# Shaping a minibinder for a Komagataeibacter DUF930 protein

The target is a DUF930 domain-containing protein from Komagataeibacter. Its site combines helices, strands and loops, with aromatic and aliphatic side chains set among charged ones.

Target sequence: MNAMRCLCAGLGLLAMLRPACGAPVVAGPSPAERRIIDRQISRIADPATRRAVQGQDMAWQMTTFLCENAARAVLVRMGSQPHRFFLQDAGPGSQVVASAALVSGRGQFLRAGNGIEWVGFTWACHLDPATGHVVRLDVTPTGPVQAGP

Starting 74-residue minibinder: EEEEEEEDESDKSFEIRILKRLLKRLAGNEPFPFIPDNVKEFAEKIEKIMKKRKIKDKILKMFLKRLKKLIKEE

Predicted complex (target, then binder):
């Protein structure tokens, strides 16, 4: 039980343990999705803004250009005021790309009505990688959240 | 009949949406969401964050200036 050994002097080469990690198909957009994203980026008039957008990671680009508009329609049906929602772009569980067919994350929306009530939610953006279109965007409310302050 | 409203967004509204997401991301990964349709209040919040964190990024200041200009036109 006293396996104490921290010191491996000698070969540090364990190259034989490379199961096919599967070329990490960069968890990013399909070619069709890439074309849609690039078309949307070309709508940005300001060149510096375009460059900054092109520098964002793929999860941000896919969320922003493939999924966000579909989320608006779903969230409005669930009681969000139009354009008063946010697909979270920071923190745990935000903008998770599982594959070219699935991006998921968290967000918050402002419920329509007289109250000032923010509702937290999770979302799953199901994409068709062959066309780049959203097939379905699922939203699951997670309860009220306190708007800062 | 599935995607009739795919491109309903004017170019200006589109650019404002993109700048808001970009500024939010670059100003400091604040996890709390913005109120999306009050762009003036959003810009003020970004300015406060930049001051509080002493962010002197010239590119970020440029984007904030761009956003404020677009707001005045809308």
């Amino acid at each position: 039980m006293n396996a104490m050994r921290c010191l491996c002097a000698g070969l540090g080469l364990l190259a034989m343990l490379r199961p096919a990690c599967g070329a990490p198909v960069v968890a990013g957009p399909s070619p069709a999705e890439r074309r849609i994203i690039d078309r949307q980026i070309s709508r940005i008039a300001d060149p510096a803004t375009r460059r900054a957008v092109q520098g964002q990671d793929m999860a941000w680009q896919m969320t922003t250009f493939l999924c966000e508009n579909a989320a608006r329609a779903v969230l409005v049906r669930m009681g969000s005021q139009p354009h008063r929602f946010f697909l979270q772009d920071a923190g745990p569980g935000s903008q998770v790309v599982a594959s070219a067919a699935l991006v998921s994350g968290r967000g918050q929306f402002l419920r329509a009505g007289n109250g000032i009530e923010w509702v937290g939610f999770t979302w799953a953006c199901h994409l068709d990688p062959a066309t780049g279109h959203v097939v379905r965007l699922d939203v699951t409310p997670t309860g009220p959240v306190q708007a800062g302050p | 009949e599935e995607e009739e409203e795919e491109e309903d967004e004017s170019d200006k509204s589109f650019e404002i949406r993109i700048l808001k997401r970009l500024l939010k991301r670059l100003a400091g990964n604040e996890p709390f969401p913005f109120i999306p349709d009050n762009v003036k209040e959003f810009a003020e919040k970004i300015e406060k964050i930049m001051k509080k964190r002493k962010i002197k990024d010239k590119i970020l200041k440029m984007f904030l200036k761009r956003l404020k200009k677009l707001i005045k036109e809308e």

All structures and binding effects here are computed, and only experiments could confirm them. Each round mutates the best design so far, called the parent sequence. Residues belong to the binder unless marked as the target's.

## Round 1: What do E3R and R25F do?

Loop residue E3 has no steady contact. R25, in helix 1, hydrogen-bonds to target Q56, forms a salt bridge with target D57 and lies against target W60. Predicted affinity falls sharply, and the binder cannot be reliably placed. Phenylalanine's inability to make arginine's polar bonds is a plausible cause, though E3R is not ruled out.

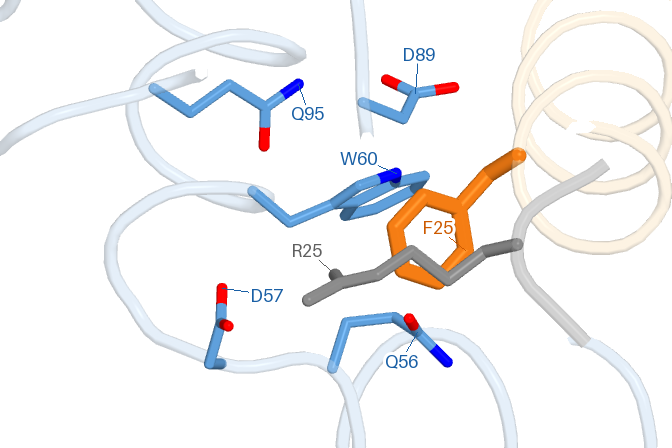
R25F, with the old side chain gray, the new one orange, and target Q56, D57 and W60 blue. These views use one predicted model apiece and draw its polar contacts as dashes; the description keeps to bonds found in a majority of the models.

## Round 2: How do I18W and R66K fare?

I18 in helix 1 touches target F65, and R66 in helix 3 touches target D46. The pair is predicted to impair binding. W18 reaches target I44, T64 and F65, and K66 pairs with target D46, but the binder shifts and R17 loses its salt bridge to target E68. Tryptophan may be too bulky here.

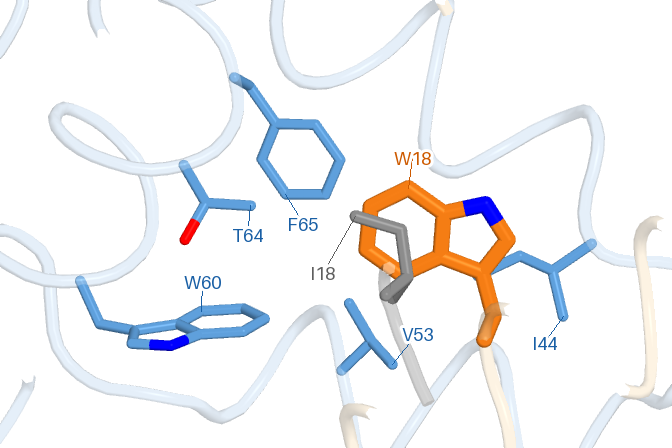
I18W among target I44, T64 and F65.

## Round 3: What follows from E6P and R21W?

Loop residue E6 grazes target N69, while R21 in helix 1 rests on target W60 and forms a salt bridge with target E68. Predicted binding is weaker. The binder moves, P6 makes no lasting contact, and W21 merely leans on target E68, probably leaving that acid short of a positive partner.

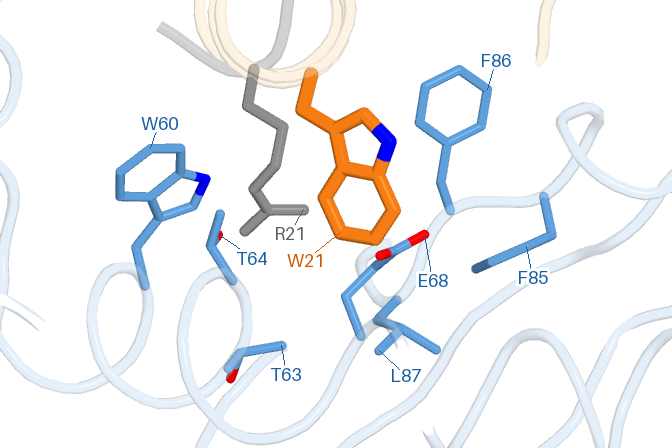
R21W near target W60 and E68.

## Round 4: What happens with S10Y and L26I?

Loop residue S10 brushes target R43, and L26 in helix 1 brushes target Q56. Predicted affinity decreases. Y10 settles against target A45 and I26 has no steady partner, small changes that do not explain the decline.

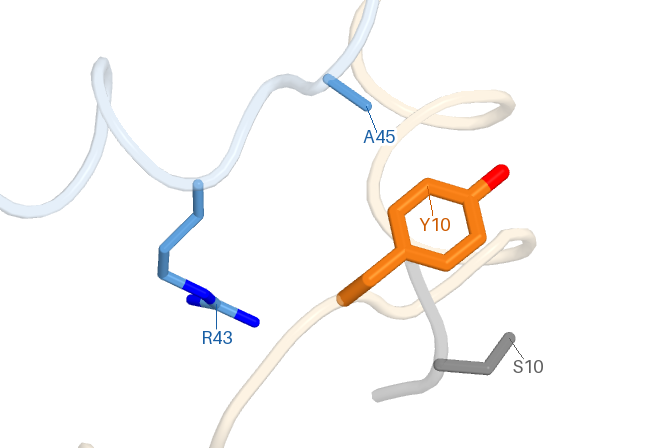
S10Y beside target R43 and A45.

## Round 5: What comes of E3R, P33N and D37S?

Among these loop residues, E3 is free of the target, P33 touches target Q108, and D37 forms a salt bridge with target R84. Predicted affinity is about unchanged. R3 stays free, N33 skims target W118 and G148, and S37 hydrogen-bonds to target R84. That bond, and a new one from R25 to the backbone of target D89, may offset the losses. Tolerance of E3R here points toward R25F as the problem in round 1.

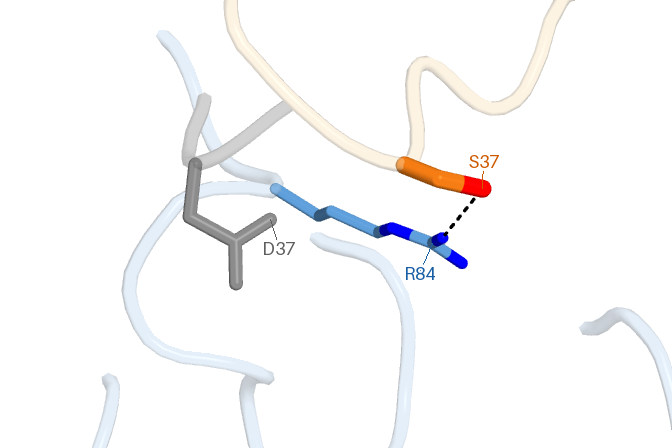
D37S beside target R84.

## Round 6: How about E7T, R21W and P33I?

Loop residue E7 lacks a steady partner, R21 engages target W60 and E68, and P33 meets target Q108. Predicted affinity falls. T7 and I33 hold no contacts, and W21 again gives up the salt bridge and the packing against target W60, although R25 gains a bridge to target D89. The repeat suggests that position 21 prefers arginine.

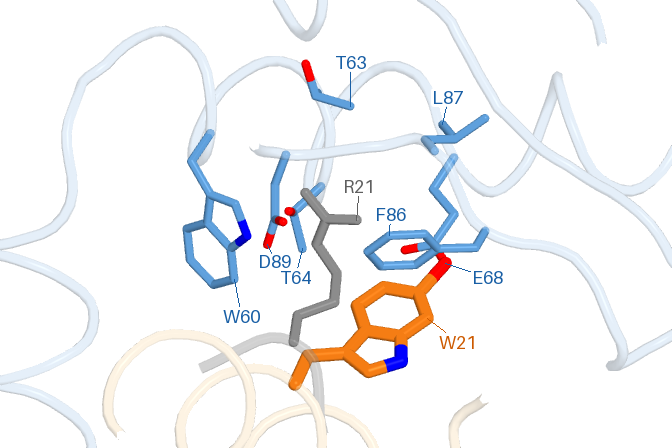
R21W with target W60, E68 and D89.

## Round 7: What do S10K, L26K and F32Y bring?

S10 and L26 lightly touch target R43 and Q56 respectively, and loop residue F32 has no stable contact. Predicted binding stays much the same. K10 still grazes target R43, K26 is free, and Y32 meets target G148. Target D89 trades K24 for R21, while L22 gains packing and F63 loses some, so the effects may cancel.

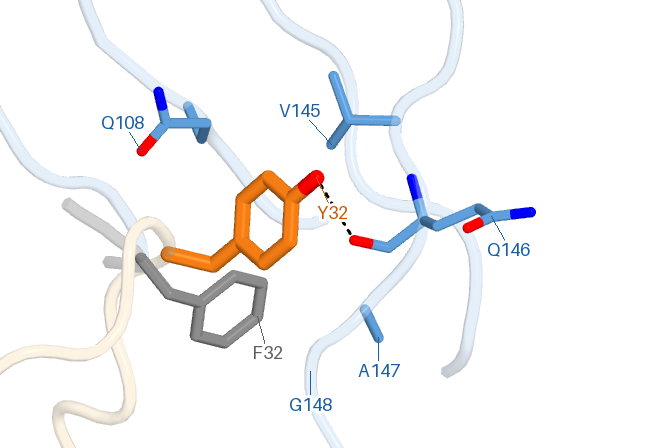
F32Y near target Q108 and G148.

## Round 8: Where do F14L and R21M lead?

F14 in helix 1 nestles among target Q40, R43, I44 and F65, and R21 spans target W60 and E68. These mutations are predicted to impair binding. In a shifted pose, L14 keeps only target Q40 and R43. M21 retains both neighbors and makes a backbone hydrogen bond with target Q88, but cannot form a salt bridge. The missing charge may matter, as with R21W, though F14L could contribute.

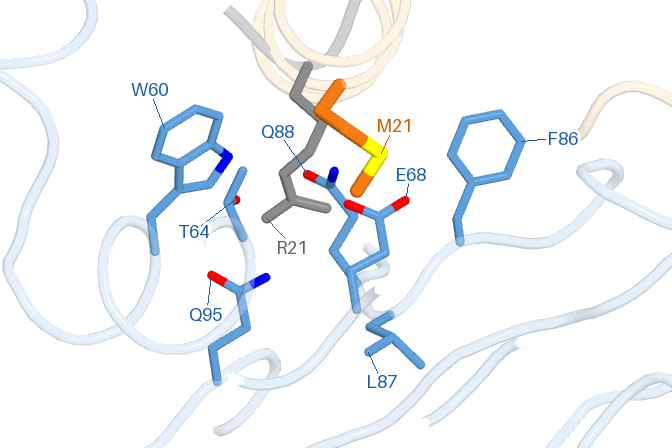
R21M among target W60, E68 and Q88.

## Round 9: What is the effect of E9Q and R25Y?

Loop residue E9 makes a backbone hydrogen bond with target R43, and R25 engages target Q56, D57 and W60. Predicted affinity decreases. The binder shifts and Q9 lets go, while Y25 hydrogen-bonds to target D57 and touches target W60 and Q88. Tyrosine's hydroxyl may recover part of what phenylalanine loses, but neither ring supplies a charge.

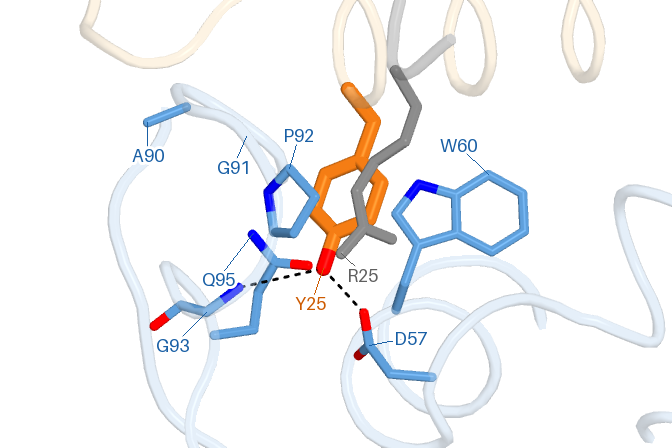
R25Y beside target D57 and W60.

## Round 10: How do E9K, F14Q and F32D play out?

E9 bonds to target R43, F14 covers the patch around target I44 and F65, and F32 is unengaged. Predicted affinity holds roughly level. K9 and D32 lack steady contacts, and Q14 only brushes target N69. New contacts, including L22 against target W60 and a backbone hydrogen bond between I35 and target R84, may compensate. F14 seems less essential than its packing suggests.

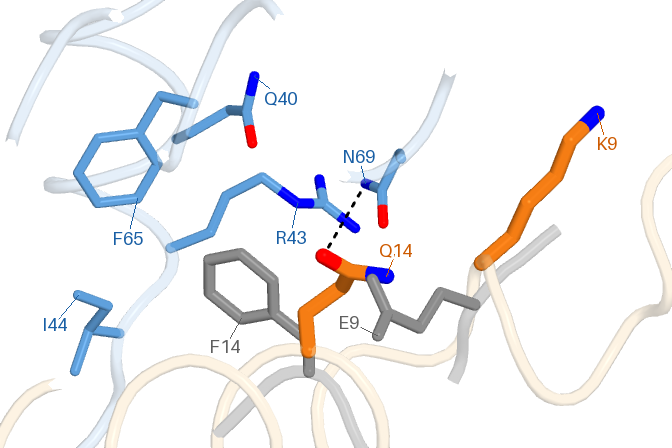
F14Q and E9K near target R43, I44, F65 and N69.

## Round 11: What about E15R and R17L?

In helix 1, E15 skims target I44, A45 and D46, while R17 forms a salt bridge with target E68. Predicted binding is weaker. R15 finds no partner, and L17 touches target E68 without balancing its charge. The lost bridge is one possible cause, but either mutation could be responsible.

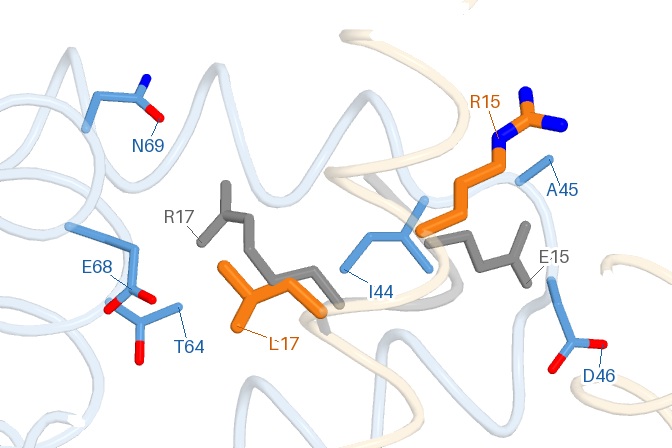
R17L and E15R with target I44, D46 and E68.

## Round 12: What results from E3D, F32A and P33R?

Of these loop positions, only P33 has a steady contact, with target Q108. Predicted affinity rises, and all three mutations enter the parent sequence. D3 stays free, A32 lies against target F86 as K24 leaves it, and R33 meets target W118. Alanine may let the loop settle while arginine's long side chain reaches the tryptophan ring, though no mutation is tested alone.

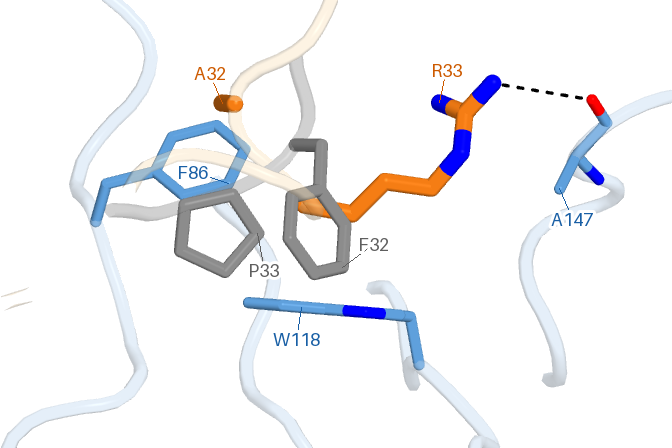
P33R and F32A beside target F86 and W118.

## Round 13: What do E5S, E6N and L19N do?

Loop residues E5 and E6 are unengaged in the parent sequence, and L19 in helix 1 rests on target T49. Predicted affinity falls. S5 and N6 stay free, N19 hardly reaches target T49, and E15 and I18 leave target I44. Lost hydrophobic packing may outweigh new hydrogen bonds to target T64.

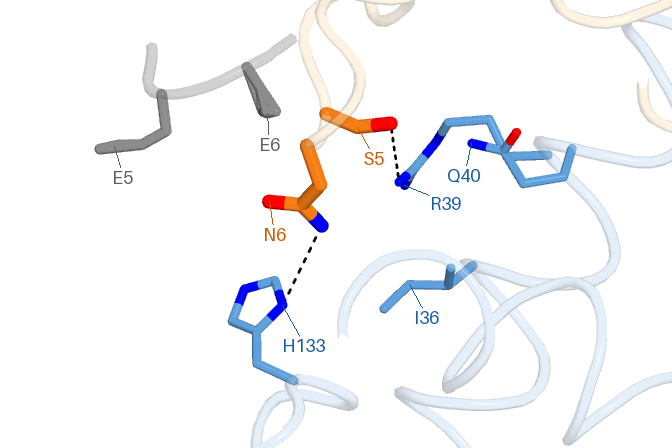
E6N and E5S with target I36, R39 and Q40.

## Round 14: How do D11T and E15K fare?

In helix 1, D11 forms a salt bridge with target R43, and E15 touches target I44 close to the like charge of target D46. Predicted affinity decreases. T11 only grazes target R43, K15 makes no steady contact, and F14, I18 and L19 each lose some packing. Any relief of repulsion seems too small to cover these losses.

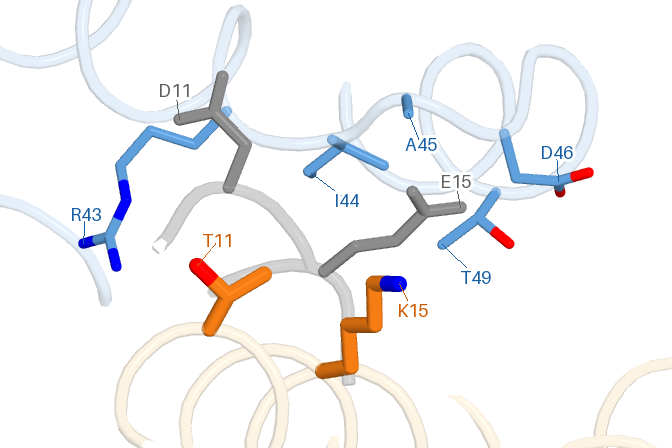
E15K and D11T near target R43, I44 and D46.

## Round 15: What happens with D11E and I35V?

D11 pairs with target R43, and loop residue I35 has no lasting contact. The mutations are predicted to impair binding. E11 keeps the salt bridge and V35 gains target F86 and W118, but E15 and I18 leave target I44, and L19 leaves target T49. Even conservative changes may unsettle helix 1.

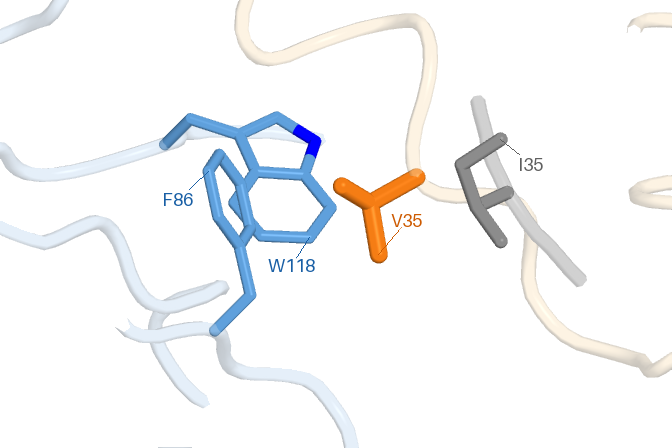
I35V beside target F86 and W118.

## Round 16: What comes of E6N and I18M?

E6 is unengaged, while I18 sits against target I44 and F65. Predicted binding is much stronger, and both mutations join the parent sequence. N6 brushes target R72, M18 keeps isoleucine's partners, and S10 gains a backbone hydrogen bond with target R43. Flexible methionine may fit this hydrophobic patch better than branched isoleucine or bulky tryptophan, although its effect is not separated from that of E6N.

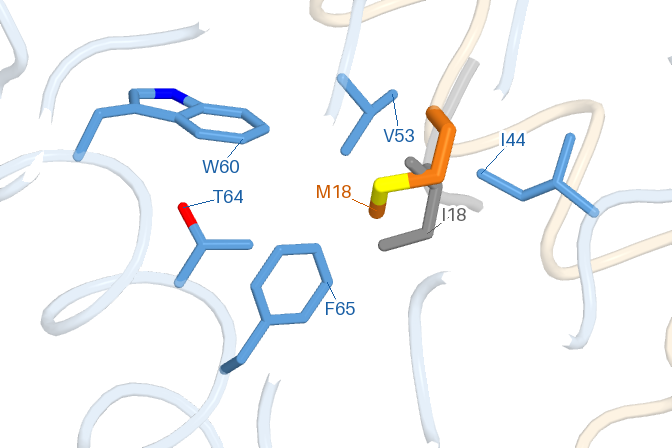
I18M among target I44, W60 and F65.

## Round 17: What follows from E5S, S13Q and P36T?

Loop residues E5 and P36 have no steady target contact, nor does S13 in helix 1. Predicted affinity falls steeply. The replacements are equally unengaged. Elsewhere R25 gains packing against target D89, but S10 and N29 lose hydrogen bonds to target R43 and D89 respectively, and R33 loses packing against target Q108. Removing proline may loosen the loop, but the contacts leave the cause uncertain.

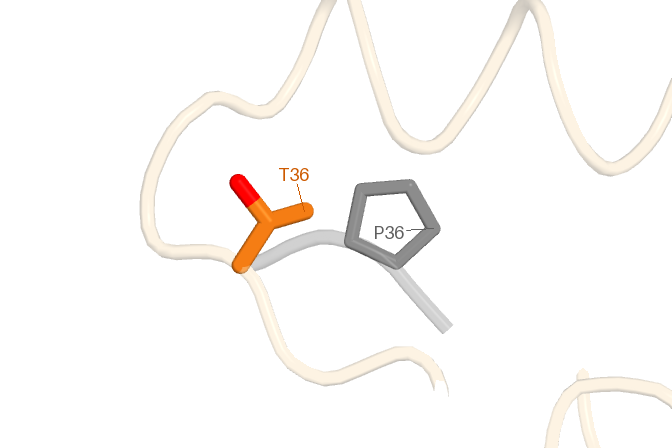
P36T, with no target residue near enough to be drawn.

## Which design ranks highest?

The round 16 design carries E3D, E6N, I18M, F32A and P33R. Its modelled interface is confident, and its predicted binding is far stronger than at the start.

Final sequence: EEDEENEDESDKSFEIRMLKRLLKRLAGNEPARFIPDNVKEFAEKIEKIMKKRKIKDKILKMFLKRLKKLIKEE

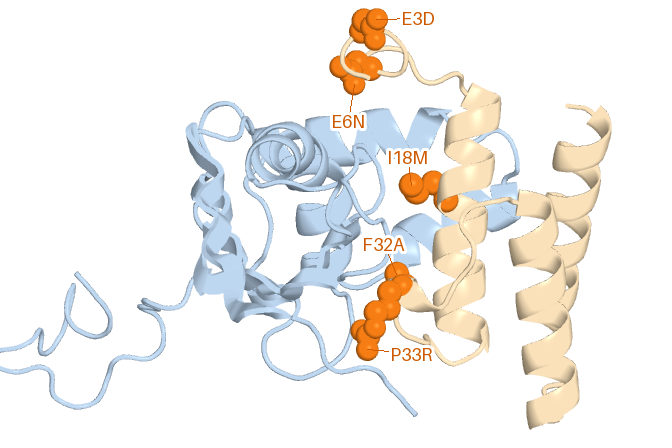
The final complex, with the target pale blue, the binder pale orange and the mutated side chains as orange spheres.

## What does this target want from a binder?

The predictions favor an interface carried by helix 1, with complementary charges around a hydrophobic center. D11 pairs with target R43, R21 with target E68, and R25 with target D57 and D89, while both arginines also lie against target W60. Between them, the favored design places flexible M18 on target I44 and F65, L19 on target T49, and L22 on target A52, V53 and Q56. F14 adds packing but appears replaceable in some combinations.

Beyond that helix, a small residue at 32 together with arginine at 33 suits target F86, Q108 and W118, and hydrophobic F63 covers target A48, T49 and A52.

Although the mutations always come in groups, the predictions argue against uncharged residues at 21, aromatics at 25, tryptophan at 18, asparagine at 19 and positive charge at 15. They also suggest keeping D11 and R17, and taking care with residues such as S13 and P36, which may matter without touching the target.